The target is a DUF4232 domain-containing protein from Actinomycetes.

Target sequence: MTADLQVSVTPDQGSAGHIGYLIGFTNTGQQSCSMFGYPGVSVVGGGNGTQIGQAADRHDWAHARVVVAPGATVTAGLLAVNIGDNGGPLADLCKVVDADGYRIYPPGNTAAAYVPQRNMKACSSDTHWLQVYPVTSRPLGH

Starting binder, a nanobody (VHH), with each chain numbered sequentially as shown: QVQLVESGGGLVQVGGSLRLSCVVSGSVRSLIFIGWYRQAPGKRREMVADILSRDTIVYAGSVKGRFTISRDNAKKTSYLQMNNVKPEDTGVYYCRLIEWTEYWGQGTQVTVSS

This is the structural model for those sequences.
């Protein structure tokens, strides 16, 4: 359940045109749980949870059920186009606006967690600019 | 591991056409984040055409209307169709794929002659 998870988002890597983030899910409960598949990921703003732009698409990637022991963390990758202040490689296809954080649904959960983020920019247009990977207990790229 | 191999480069006359190919090998399931970049002597590598999401394709202004990026997922191949080429299109053309990590090919030389 989302109430027994601490959700974090941290930068992991950069590339030409994209930035990779790790979404962490830490089990704060006293019993093991399992997760399978993709978190739901959106960017929000306006201080009121209003979604900005398109939710992250699911990146086609191999995935399996992971067991999360109490205190353990599993991660999902989030890959974003590096839109900067002016849209980056998306240029005028991305109307850049300020945002205030992520709304994240852990896999198989109906309740979202909010992860605040300072100085966040988001693409408010219909252009898809986010991809999310399935949860895994292994580091991505290994 | 993932490898990208470009082909189809060479000498082409101004106004002519050339088709570049990028074959991707290894454990790749999608070509969603594939693009073509080029580097002319003394210049920075620049984006030419890029597929940035499932349905978003962008082109550099200098090639828009002349170049077309496409892909064939069954063959794990991306194509760059270059039409009405100009001298400023001369350079080494690279394909790039992001599957969490960034992969580049070795490049293929395109030389536009008058």

All structures and binding outcomes described here are computed; none has been measured in an experiment.

The first variant carries one substitution in CDR1 of the binder, R29→W, and its predicted affinity is essentially unchanged. In the starting design, R29 packs against D60 and W61 of the target and forms a salt bridge with D60. W29 gives up that charge pairing and rests on target W61 and A62 instead. Aromatic contact may roughly repay the lost salt bridge. The starting design remains the current lead.

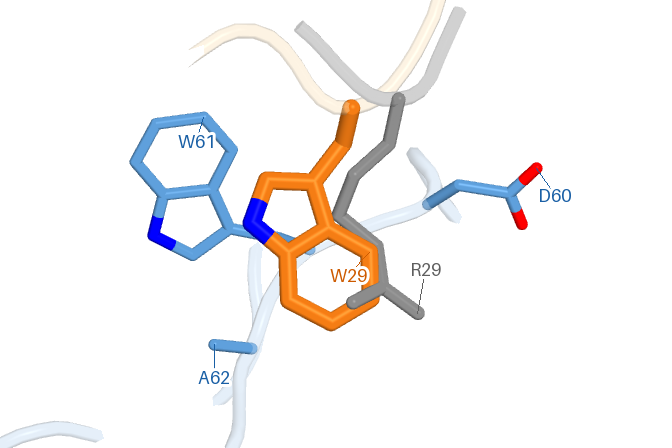
Close-up of the binder substitution R29→W beside target D60, W61 and A62, with the old side chain in gray, the new one in orange and the target residues in blue. These views use one predicted model apiece and draw its polar contacts as dashes; the text counts only contacts that most of the models share.

The next variant pairs R29→Y in CDR1 with E102→W in CDR3, and predicted affinity falls. Y29 keeps contact with target D60 and W61 and adds A62, but has no salt bridge. E102 originally packs on target S15 and hydrogen-bonds to the backbone of A16; W102 touches G14 and S15 and bonds to S15 instead. Loss of two charged side chains may contribute, though the pair cannot be separated. The current lead stays in place.

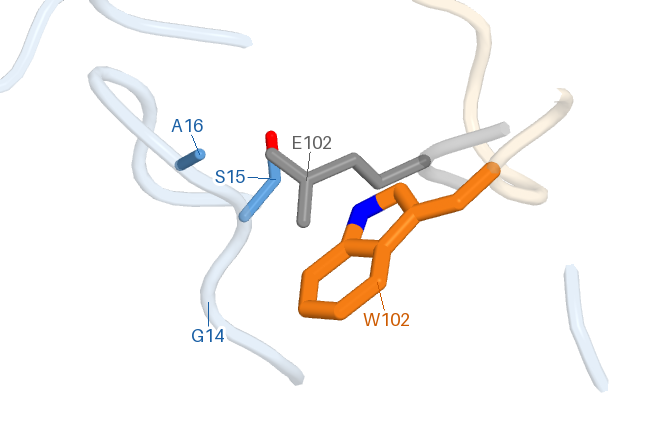
Close-up of the binder substitution E102→W with target G14, S15 and A16.

Two substitutions are then made together, I32→E in CDR1 and L52→F in CDR2, and predicted affinity rises. Position 32 makes only slight contact with the target in either form. At position 52, L packs on target P89 and L90, while F reaches H18 and V81 as well. The larger hydrophobic surface plausibly helps, but the two substitutions are not tested apart. Elsewhere, S53 exchanges its hydrogen bond to the backbone of target H128 for one to Q131. This variant becomes the current lead, with E32 and F52.

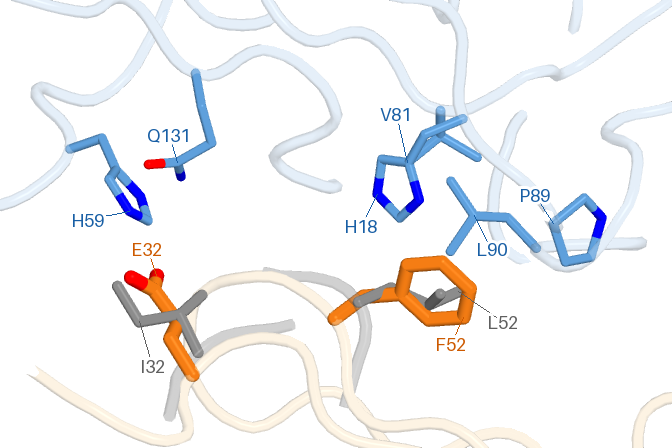
Close-up of the binder substitutions I32→E and L52→F with target H18, H59, V81, P89, L90 and Q131.

With I98→M and T101→L, both in CDR3, predicted affinity decreases. I98 packs on target H18 and L79; M98 keeps both and adds S15. T101 only grazes target Q13 and G141, whereas L101 settles against G141. The modelled contacts therefore grow slightly and do not explain the decline. Neither substitution can be blamed alone, and the current lead is retained.

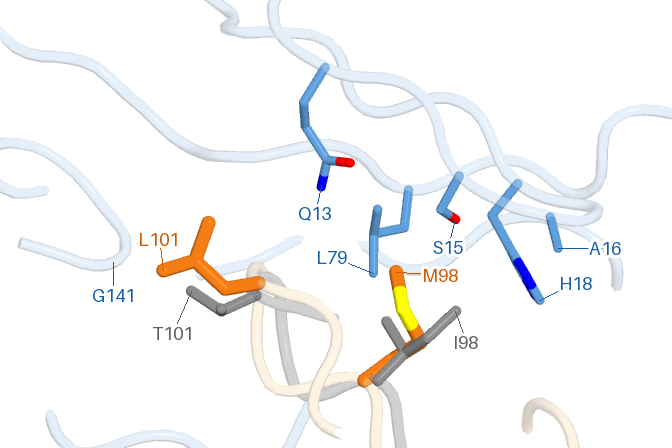
Close-up of the binder substitutions I98→M and T101→L with target Q13, S15, A16, H18, L79 and G141.

R54→W and V58→D, both in CDR2, form the next variant, whose predicted affinity falls sharply. In the current lead, R54 holds a salt bridge with target D57 and packs on H128, while V58 lies against L90. The model places neither new side chain reliably, so its contacts cannot be compared. Even so, W removes the positive charge facing D57, and D puts a negative charge where a hydrophobic side chain met L90. Both changes look unfavorable, and the lead does not change.

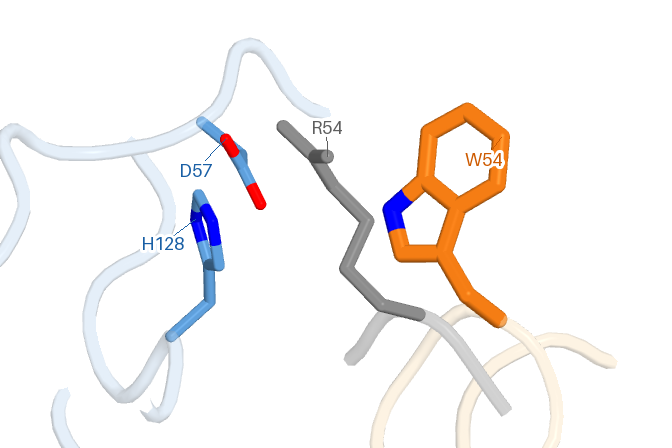
Close-up of the binder substitution R54→W laid onto the earlier design's pose, with target D57 and H128.

Another pair joins R54→A in CDR2 to E99→R in CDR3; here too predicted affinity drops by a large margin. A54 has no lasting contact with the target, so the salt bridge to D57 is gone. R99 still packs on target W61, as E99 does, but with the opposite charge. Contacts made by F33, Y37 and S53 of the binder also disappear. Losing the charge pairing at D57 is a likely contributor, although the share due to each substitution is unknown. The current lead is kept.

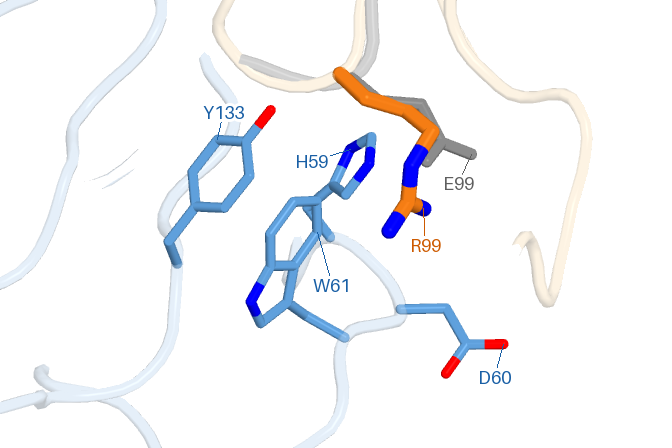
Close-up of the binder substitution E99→R with target H59, D60, W61 and Y133.

E102→L, in CDR3, is tested alone, and its predicted affinity is far lower. E102 packs on target S15 and hydrogen-bonds to the backbone of A16. L102 still packs on S15, but its hydrocarbon side chain cannot form that hydrogen bond. Binder residues Y37 and W104 also lose their packing on A16. The missing polar interaction is a reasonable explanation, and the current lead still carries E102.

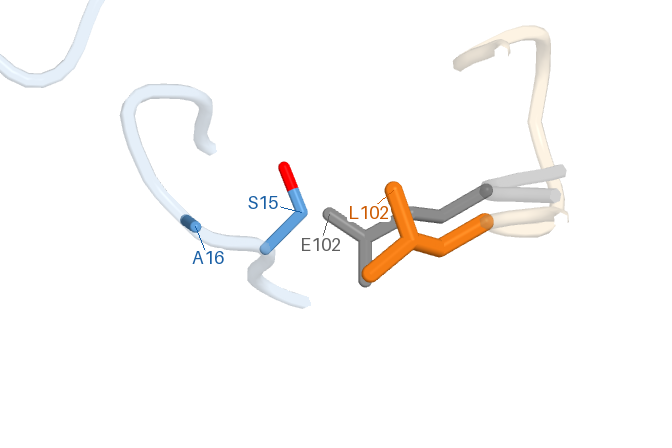
Close-up of the binder substitution E102→L with target S15 and A16.

A single substitution in CDR3, I98→L, gives a variant whose predicted affinity increases. Both side chains pack on target H18 and L79, so the listed contacts are the same before and after. L and I are equally hydrophobic in broad terms and differ mainly in shape; a better fit is possible, but the contacts do not show one. L98 is carried forward in the new current lead.

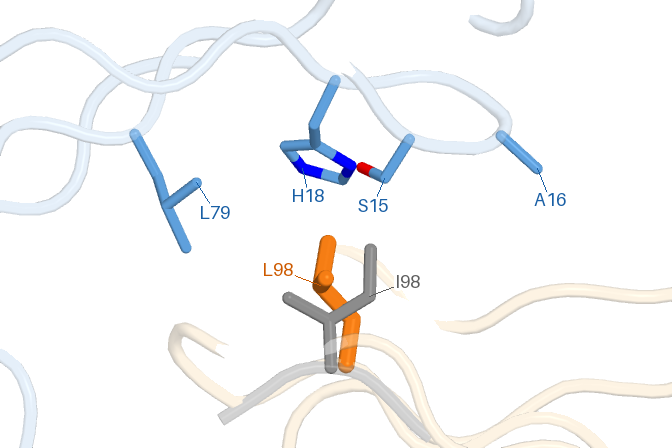
Close-up of the binder substitution I98→L with target S15, A16, H18 and L79.

E32→V in CDR1 and W100→L in CDR3 are combined next, and predicted affinity falls steeply. E32 has only light contact with target H59 and Q131. W100 is far more buried: it packs on D12, Q13, G20, Y21, L22, G77, L78, L79, Y133 and L140 of the target, and its backbone hydrogen-bonds to Q13 and Y133. Neither replacement is placed with confidence. The smaller, non-aromatic L probably fills the W100 site poorly, though E32→V may also matter. The current lead is unchanged.

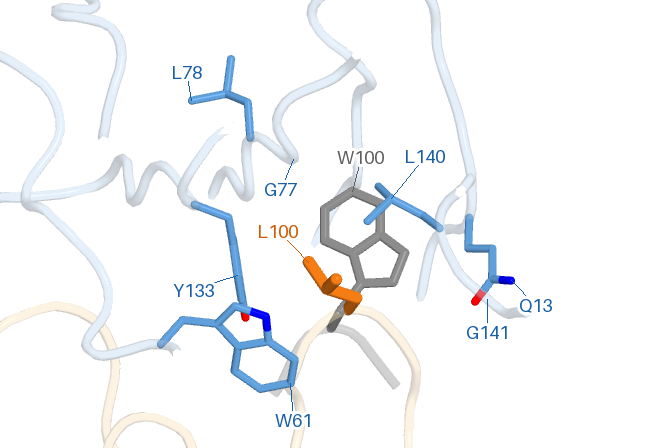
Close-up of the binder substitution W100→L with target Q13, W61, G77, L78, Y133, L140 and G141.

The variant with E32→D in CDR1 and R96→S in CDR3 also shows a large fall in predicted affinity. D32 keeps the negative charge on a shorter side chain but loses the light contact with target H59 and Q131. R96 hydrogen-bonds to the backbone of target A16, and the much smaller S96 makes no stable contact. Contacts from R29 and S53 are lost too. The missing R96 hydrogen bond may weigh heavily, but the pair leaves this unproven. The lead remains as before.

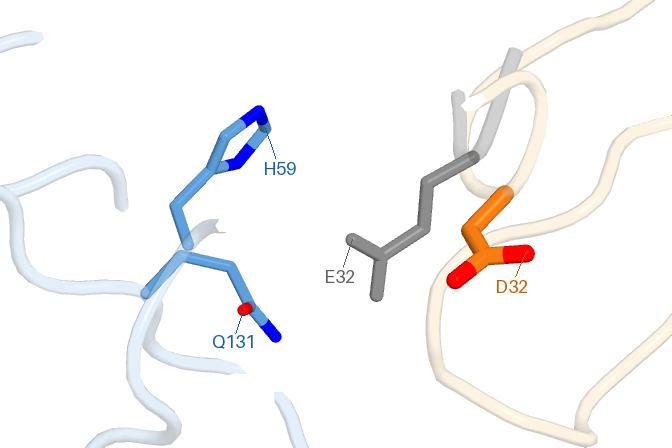
Close-up of the binder substitution E32→D with target H59 and Q131.

V58→I, a lone substitution in CDR2, adds just one methylene group, yet predicted affinity falls by a wide margin. V58 lightly touches P89, L90 and L93 of the target, while I58 packs more definitely on L90. R29 meanwhile loses a hydrogen bond to the backbone of target D60. That loss seems too small to account for the size of the drop, which the contacts leave largely unexplained. V58 stays in the current lead.

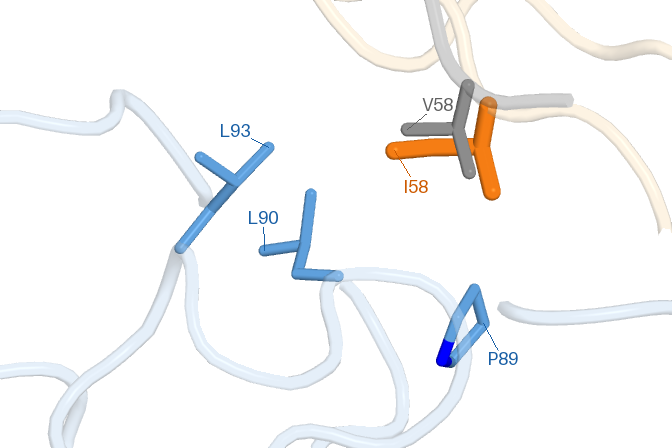
Close-up of the binder substitution V58→I with target P89, L90 and L93.

E99→L, again a single CDR3 substitution, lowers predicted affinity, though less severely. Both E99 and L99 pack on target W61, and both keep a backbone hydrogen bond to Y133. What changes at this site is the side chain's negative charge and polarity, which may be useful close to H59. The R29 hydrogen bond to the backbone of D60 also goes. The current lead retains E99.

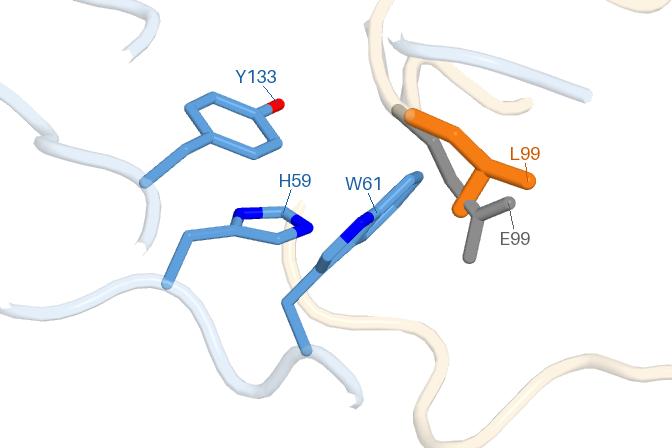
Close-up of the binder substitution E99→L with target H59, W61 and Y133.

Next come R96→M and L98→S, both in CDR3, and predicted affinity decreases greatly. R96 supplies a hydrogen bond to the backbone of target A16, and L98 packs on H18 and L79. Neither new side chain has a dependable modelled position. M cannot replace the polar contact of R, and small, polar S offers little to a hydrophobic contact, so either substitution could be harmful. The lead stands.

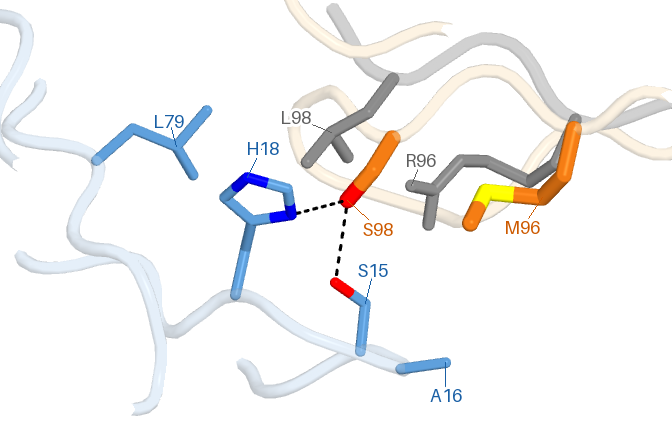
Close-up of the binder substitutions R96→M and L98→S with target S15, A16, H18 and L79.

R29→T in CDR1 is joined with E99→F in CDR3, and predicted affinity declines. R29 packs on target D60, W61 and A62, with both a salt bridge and a backbone-directed hydrogen bond at D60; T29 barely reaches D60. F99 packs on H59 and W61 but lacks the charge of E99, and the backbone hydrogen bond to Y133 is lost. Extra aromatic contact apparently does not offset these polar losses. The current lead is again retained.

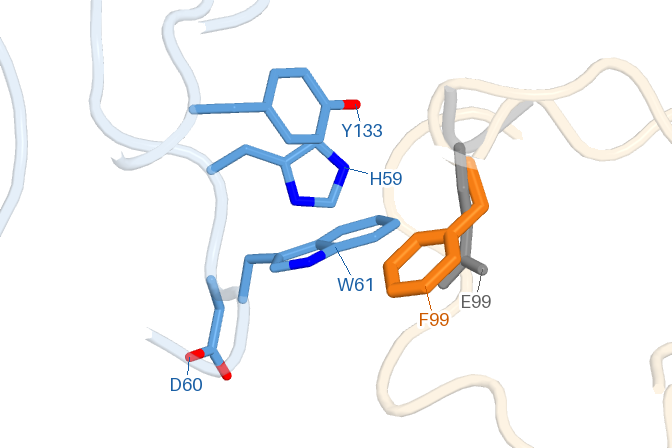
Close-up of the binder substitution E99→F with target H59, D60, W61 and Y133.

F33→I in CDR1 and F52→I in CDR2 are introduced together, and predicted affinity rises. F33 packs on target H59 and Q131; I33 packs on H18 and Q131. F52 covers H18, V81, P89 and L90, whereas I52 gives up L90 but gains a backbone hydrogen bond to H18. E32 now packs on H59 and hydrogen-bonds to the backbone of D60, despite lying near that residue's like charge. Some R29 and S53 contacts are lost. The smaller hydrophobic side chains may fit together better, but their effects are not separated. This variant becomes the current lead.

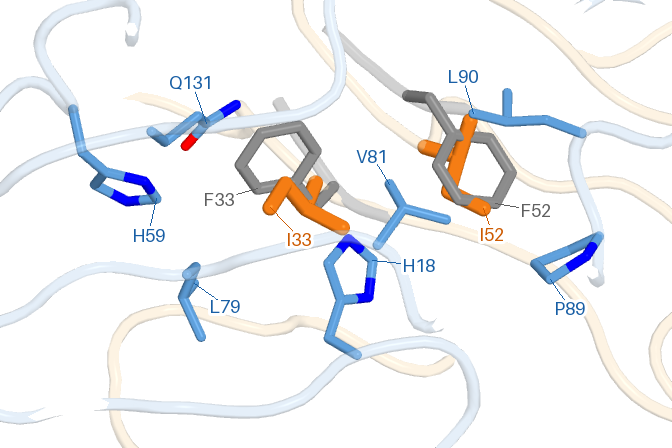
Close-up of the binder substitutions F33→I and F52→I with target H18, H59, L79, V81, P89, L90 and Q131.

I52→T in CDR2 and W100→F in CDR3 make up a further variant, and its predicted affinity falls heavily. I52 packs on target H18, V81 and P89, while W100 fills the broad contact already described. Neither T52 nor F100 is confidently placed. T is more polar than I, and F, though aromatic, is smaller than W; both could weaken hydrophobic packing. The lead is not replaced.

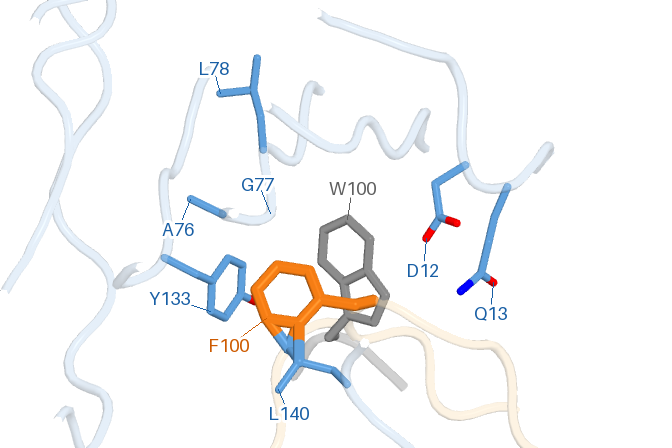
Close-up of the binder substitution W100→F with target D12, Q13, A76, G77, L78, Y133 and L140.

The best design overall is therefore the variant that introduced I33 and I52, which also carries E32 and L98. Its predicted affinity is far above that of the starting design.

Final binder sequence: QVQLVESGGGLVQVGGSLRLSCVVSGSVRSLEIIGWYRQAPGKRREMVADIISRDTIVYAGSVKGRFTISRDNAKKTSYLQMNNVKPEDTGVYYCRLLEWTEYWGQGTQVTVSS

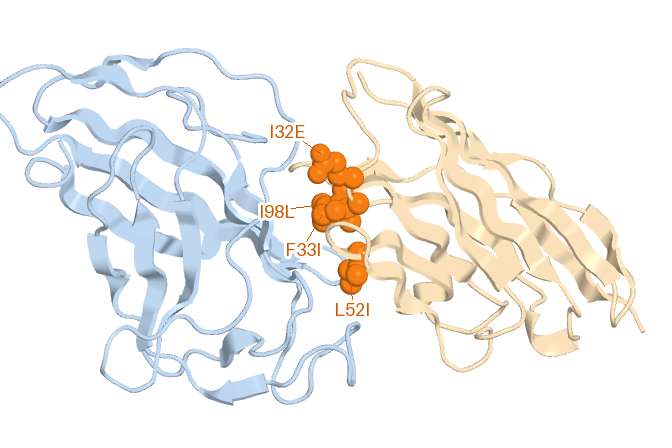
The whole final complex, with the target in pale blue, the binder in pale orange and the side chains that differ from the start shown as orange spheres.

For this target, the predictions favor a binder with a large aromatic anchor in CDR3, hydrophobic side chains around it and charged residues at the edges. W100 makes the broadest contact, and both variants that replace it, with L or F, fall sharply, though each carries a second substitution. Position 98 favors a hydrophobic side chain, with L predicted better than I. Position 52 also appears to suit a hydrophobic residue: F and then I arrive in improved variants, each with a partner. I33 belongs to the second of those pairs. V58 is best left alone, since even I is predicted to be much worse.

Among the charged positions, E102 has the clearest support, because L alone causes a large predicted loss. E99 is also preferred over L, and variants with R or F there fare no better. R54, opposite target D57, and R96, at the backbone of A16, are worth keeping, although their replacements were tested only in pairs. R29 is more tolerant, as W is predicted to match it. E32 is present in the best design, but its own contribution is unresolved. The main things to avoid are shrinking the W100 anchor, trading the acids at 99 and 102 for hydrophobic residues, and assuming that more contact always means stronger predicted binding.